# Designing a nanobody against a four helix bundle protein

Target, a four helix bundle protein from Ignavibacteriota: MPLIKSFEELDIWKRGRLLCTTVYRASRRDLFVRDFALRDQLRRAVLSVPLNIAEGFGRRSKREFRRFLLIAHGSLAEVQTCLYIALDLQHFEQEEFKMLYDESEELSRMISGLVSRLEA

Starting nanobody, numbered sequentially along its chain: QVQLQESGGGSVQAGGSLKLSCAASGRTFDIPLMGWFRQAPGQDREFVATIYRGGYTKYADSVKGRFTISRDNAKNTGYLQMNSLKPEDTAVYYCAAGPYLDDILSGKAPYWGQGTQVTVSS

Here is the predicted structure of the unmutated complex.
Amino acid sequence: MPLIKSFEELDIWKRGRLLCTTVYRASRRDLFVRDFALRDQLRRAVLSVPLNIAEGFGRRSKREFRRFLLIAHGSLAEVQTCLYIALDLQHFEQEEFKMLYDESEELSRMISGLVSRLEA
Amino acid sequence: QVQLQESGGGSVQAGGSLKLSCAASGRTFDIPLMGWFRQAPGQDREFVATIYRGGYTKYADSVKGRFTISRDNAKNTGYLQMNSLKPEDTAVYYCAAGPYLDDILSGKAPYWGQGTQVTVSS
């Protein structure tokens, strides 16, 4: 693997950024945007993902990077939970839920793989 | 920067089959959705099908059961298998791609191919 020089080069960060914008667009629909508590919780959880990836990378320590990746991983579980609740409240159609959930799950697996490789 | 190139169009008799391909090049890492639209002469461009990189699909009602969308993520290539073709399927077929489902479904995708003609004769 080439040496990674910035957090923008990380695939997990790029995926996290895209997940954020996708979730924000999906949560703008009429009824969902008015469900302030759920909307805000989902948006905070998804933003936490790329933010923690970037912060962990900037700490210049494998141990610290791993720690922040685990925080990002936990935030994806929060995202997934909010996605289920949004589906139950009919804020999503089944197909949109499936797309968002699958993307979050793949990102979760990518982060877990990197955490394992960073064994501190 | 993403470029899309369709291939596989042509002429076929009603009841026949064709398989369209759409090869994506450039900055394709963040293009999770590929799809197909079609435009018959004098008609608006209409949604045909889309596929998410995770495999989830959506089809227009007019093609369900006859068309199958698929993709090879390693080759950045999408496919549309068109079976049981009807004269009404005659159109220019366009590949579309982008990051957001709502943009794809509404025909506002950021990336489009040049189109490939499909002609179905009775």

All structures and binding changes here are computed predictions, unconfirmed by measurement.

## Round 1

Q: What does Y56→E do in the nanobody's CDR2?

A: It is predicted to weaken binding greatly, so the starting design remains the template. Y56 rests against the target's E95, whereas the variant has no reliable pose. Glutamate probably fails by removing the ring and bringing two negative charges together.

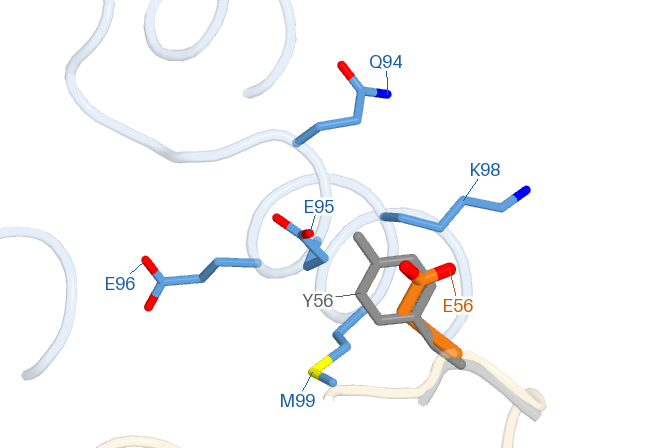
Y56→E near target E95, K98 and M99, with the old side chain gray, the new one orange and target residues blue. Throughout, dashed lines are the polar contacts of just the one model drawn; some don't hold up in repeat predictions, and the text doesn't count them.

## Round 2

Q: How does P32→Y fare in CDR1?

A: Predicted affinity is lower, and the substitution is dropped. P32 sits against the target's L18. With tyrosine, the complex cannot be modelled confidently, perhaps because the ring is too bulky here.

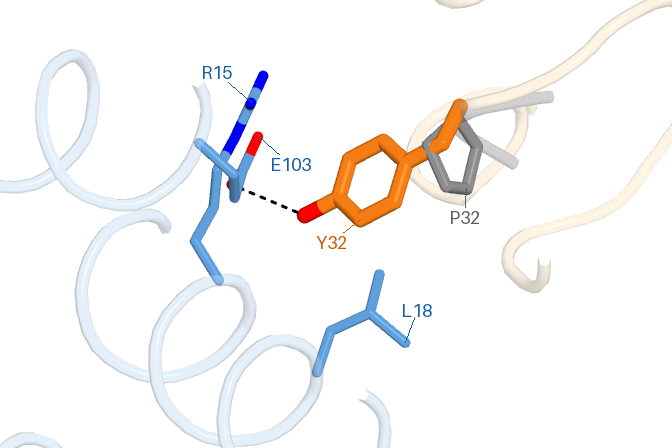
P32→Y beside target R15, L18 and E103.

## Round 3

Q: What follows from combining P32→I with T50→H and Y56→W in CDR2?

A: This variant is expected to be a stronger binder and becomes the template. I32 keeps proline's contact with target L18 and also reaches M99 and E103. H50 hydrogen-bonds to target E95, where threonine had no lasting contact. W56 spreads from target E95 onto K98 and M99. Broader nonpolar coverage plausibly helps, though no single substitution can be credited.

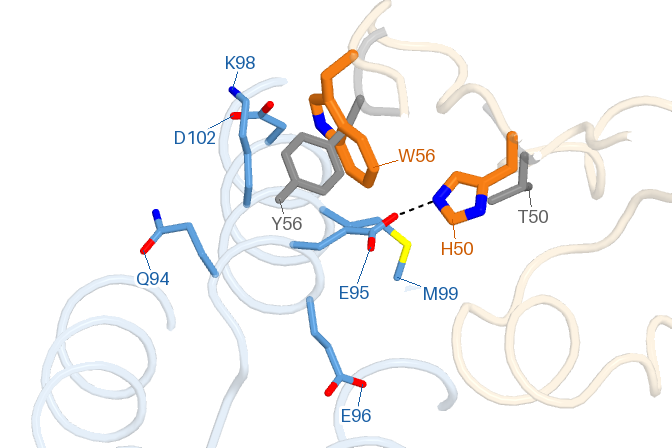
Y56→W and T50→H near target E95, K98, M99 and D102.

## Round 4

Q: Does F29→Y matter in CDR1?

A: Predicted affinity is essentially unchanged, and the template keeps F29. Phenylalanine lies against target K14 and R15, tyrosine against K14 alone. Either ring seems adequate beside lysine's hydrocarbon stem.

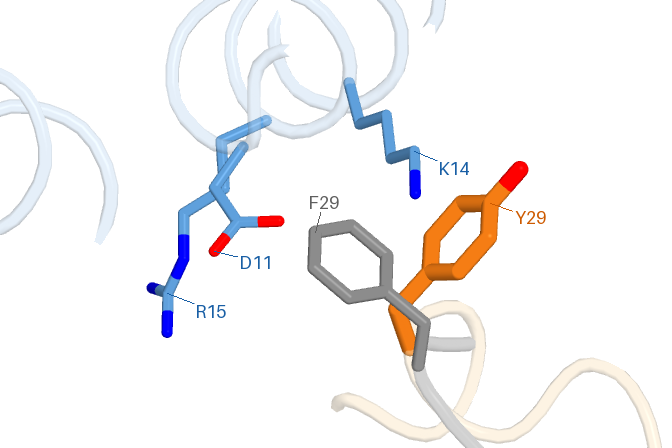
F29→Y beside target D11, K14 and R15.

## Round 5

Q: What about I32→R together with Y100→E in CDR3?

A: The predicted effect is strongly negative, and neither is kept. In the template, I32 covers target L18, M99 and E103, while Y100 hydrogen-bonds to T21 and leans on T21, T22 and R25. The variant finds no dependable pose. Charged side chains probably replace this packing poorly, though either substitution could be responsible.

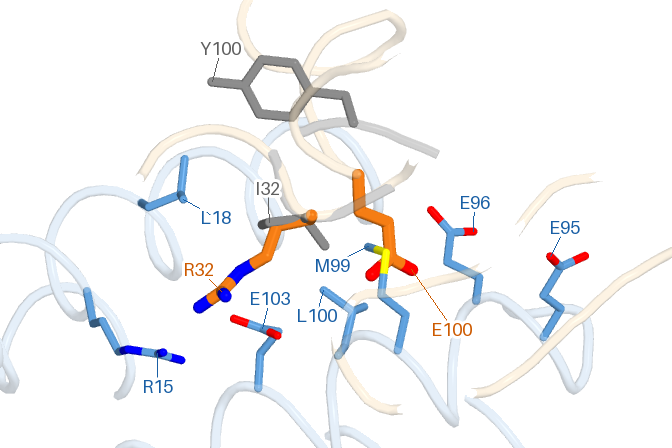
I32→R and Y100→E, laid onto the earlier design's pose, near target L18, M99 and E103.

## Round 6

Q: What happens with Y52→R in CDR2 plus Y100→R?

A: The pair is far inferior by the score and is discarded. Y52 lies along target M99, D102 and E103, hydrogen-bonding to the last, and Y100 covers T21, T22 and R25. No trustworthy pose emerges. Losing both rings may be the cause, and arginine at 100 could also repel target R25.

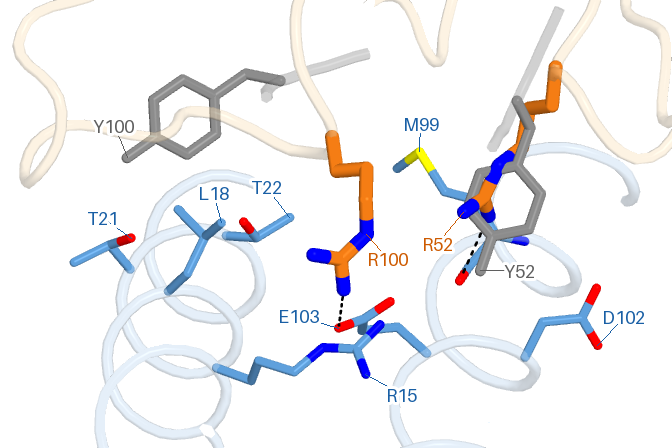
Y52→R and Y100→R near target T21, T22, M99, D102 and E103.

## Round 7

Q: What is the effect of D102→I in CDR3?

A: Predicted affinity is much lower, so aspartate stays. The nanobody's D102 forms a salt bridge with target R25, which isoleucine cannot do, and the variant's placement is uncertain. This isolated substitution suggests that the charge pair is an important anchor.

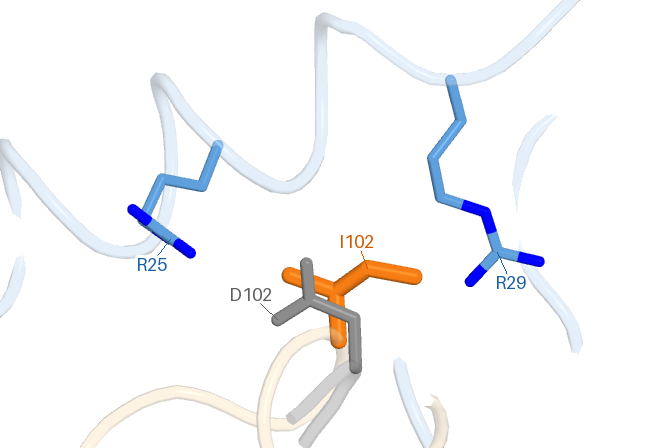
D102→I beside target R25 and R29.

## Round 8

Q: How do H50→T and D102→T perform together?

A: They are predicted to weaken binding and are set aside. T50 gives up the hydrogen bond to target E95, and T102 loses the R25 salt bridge, only grazing R29. The nanobody's K58 also loses its salt bridge to E95. The result fits a need for acid at 102, but cannot be assigned to that position alone.

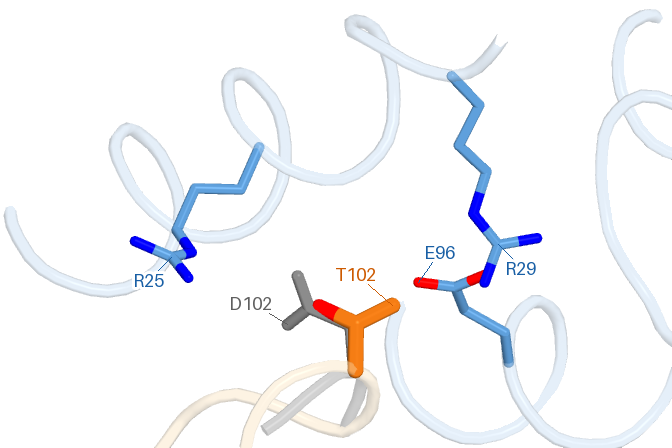
D102→T near target R25, R29 and E96.

## Round 9

Q: What comes of L33→M in CDR1 with Y52→F?

A: The predicted effect is about neutral, and the template stands. M33 only brushes target M99, which leucine contacts firmly. F52 loses tyrosine's hydrogen bonds to target E103 and settles against E95, K98 and M99. Those bonds appear dispensable, or the new packing offsets them.

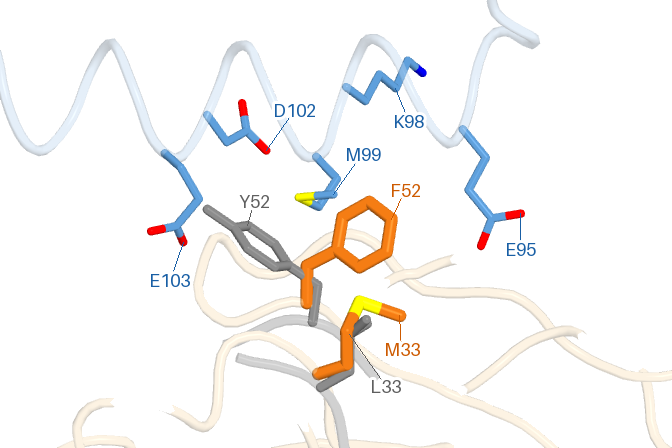
Y52→F and L33→M near target E95, K98, M99 and E103.

## Round 10

Q: How does L101→R fare in CDR3?

A: It is expected to make a weaker binder, so leucine stays. L101 nestles against target E95, E96 and M99. Arginine retains M99 and forms salt bridges with E93 and E95, but the nanobody loses the H50 hydrogen bond to E95 and some packing by I32 and W56. The new charge pairs apparently do not repay that disturbance.

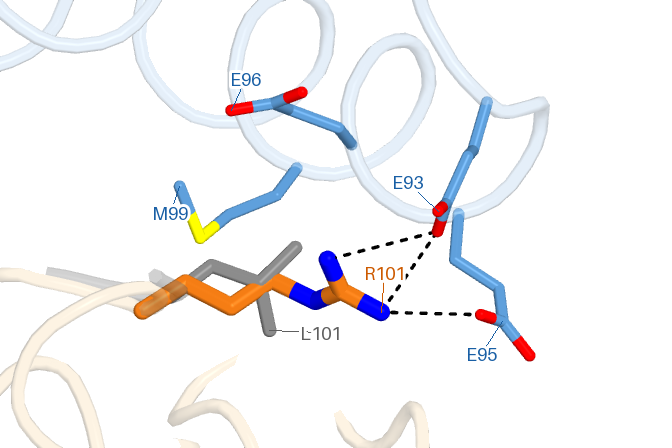
L101→R among target E93, E95, E96 and M99.

## Round 11

Q: And L101→Y?

A: Tyrosine is predicted to strengthen binding and joins the template. It preserves leucine's contacts with target E95, E96 and M99 while adding hydrogen bonds to E93 and E95. A neutral ring with a polar tip seems to engage these acids without sacrificing packing.

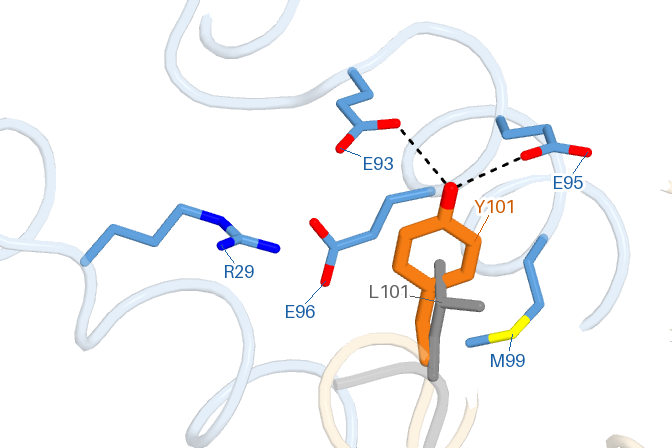
L101→Y among target E93, E95, E96 and M99.

## Round 12

Q: What does F29→Y do when paired with Y52→S?

A: Predicted affinity is higher, and both are carried forward. Y29 again touches target K14 but not R15. S52 skims target M99, abandoning tyrosine's contacts with D102 and E103. F29→Y was neutral on an earlier template, which hints at serine's role, but the contacts do not explain the gain.

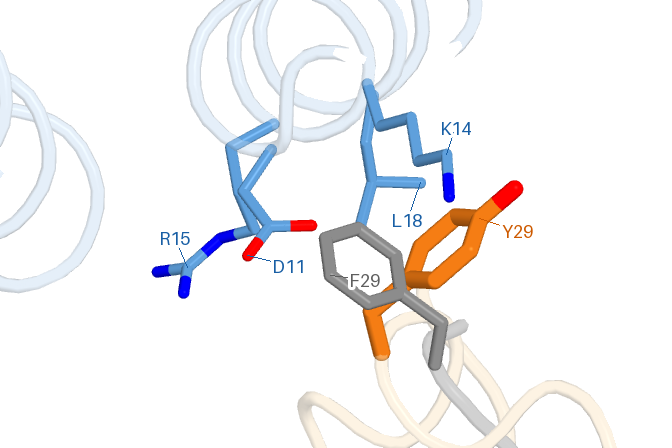
F29→Y near target K14, R15 and L18.

## Round 13

Q: What results from G54→Y in CDR2 with Y101→H?

A: This is expected to be a far weaker binder, and the template is retained. G54 lies at the edge of target D102, while Y101 engages E93, E95, E96 and M99. The variant lacks a convincing pose. A ring at 54 might crowd the interface, or histidine might fall short of tyrosine's reach.

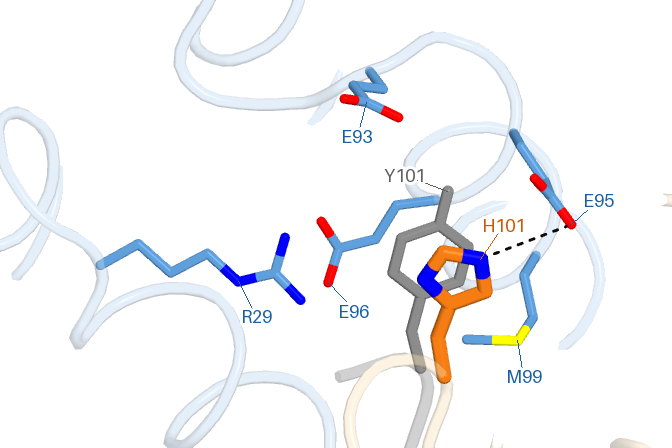
Y101→H near target E93, E95, E96 and M99.

## Round 14

Q: How about D30→L in CDR1 with S106→G in CDR3?

A: The pair is superior by the score and enters the template. Both residues at 30 make only glancing contact with target L18, and neither residue at 106 holds onto the target. The contacts leave the improvement unexplained, although removing a charge near L18 could help.

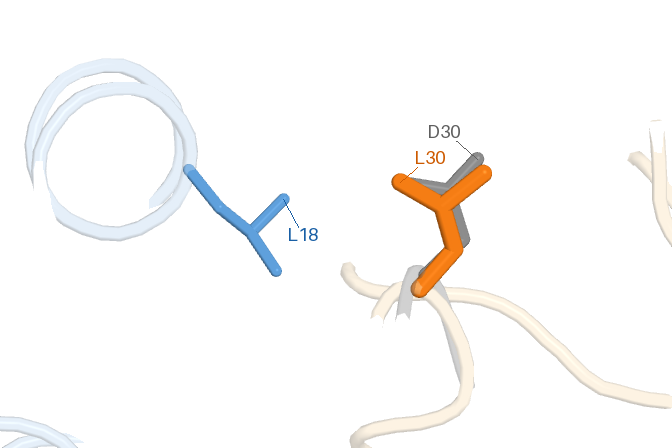
D30→L beside target L18.

## Round 15

Q: What do P99→N, Y100→W and D103→W do together in CDR3?

A: Their predicted effect is negative, and none is adopted. Residue 99 moves from target L18 to M99. Neither tryptophan makes a lasting contact, forfeiting Y100's hold on target T21, T22 and R25 and D103's salt bridge to R25. New contacts elsewhere, including nanobody L105 against target R29, apparently fail to compensate.

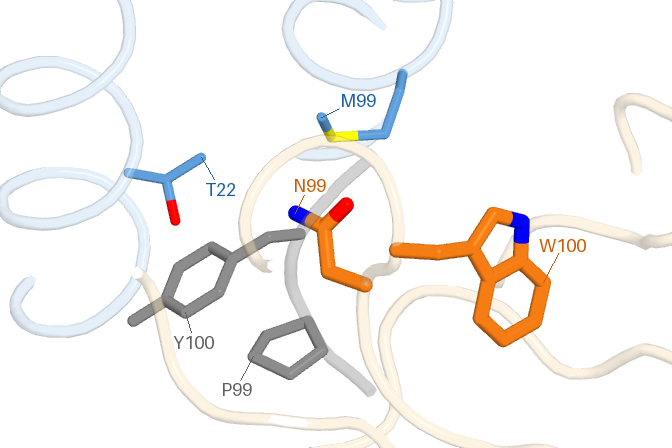
Y100→W and P99→N near target T22 and M99, with the old binder laid onto the new pose.

## The best design

The round 14 template is the overall best, with a confidently modelled interface and much higher predicted affinity than the start. It carries F29→Y, D30→L, P32→I, T50→H, Y52→S, Y56→W, L101→Y and S106→G.

Final sequence: QVQLQESGGGSVQAGGSLKLSCAASGRTYLIILMGWFRQAPGQDREFVAHISRGGWTKYADSVKGRFTISRDNAKNTGYLQMNSLKPEDTAVYYCAAGPYYDDILGGKAPYWGQGTQVTVSS

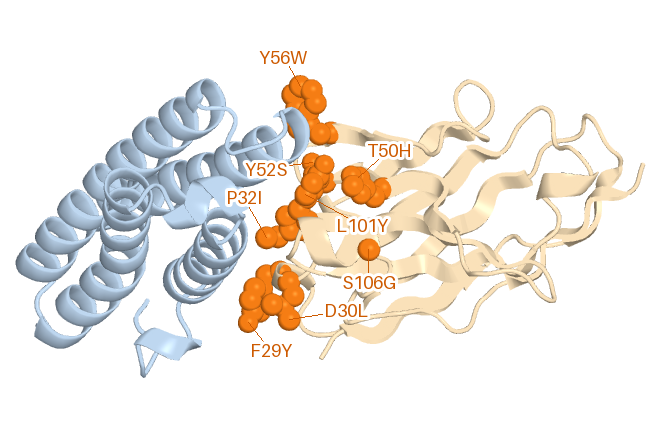
The whole final complex, with the target pale blue, the binder pale orange and side chains that differ from the start as orange spheres.

## What does this target want from a binder?

The predictions favor compact nonpolar side chains over target L18 and M99, supplied by nanobody I32, L33 and P99. Around them, they favor aromatic rings: Y29 on target K14, W56 on K98 with a hydrogen bond to target D102, Y100 on T21, T22 and R25, and Y101 on E95, E96 and M99. The hydrogen bonds seen earlier from H50 and Y101 are absent from the final model, so their importance is uncertain.

Charge is favored at particular spots. Nanobody D102 and D103 pair with target R25, while nanobody K58 and R53 pair with target E95 and E103. Position 52 can be small.

The predictions disfavor glutamate at nanobody position 56, tyrosine at 32, arginine at 101 and losing the acid at 102. Every variant replacing Y100 also fares worse, though always alongside other substitutions.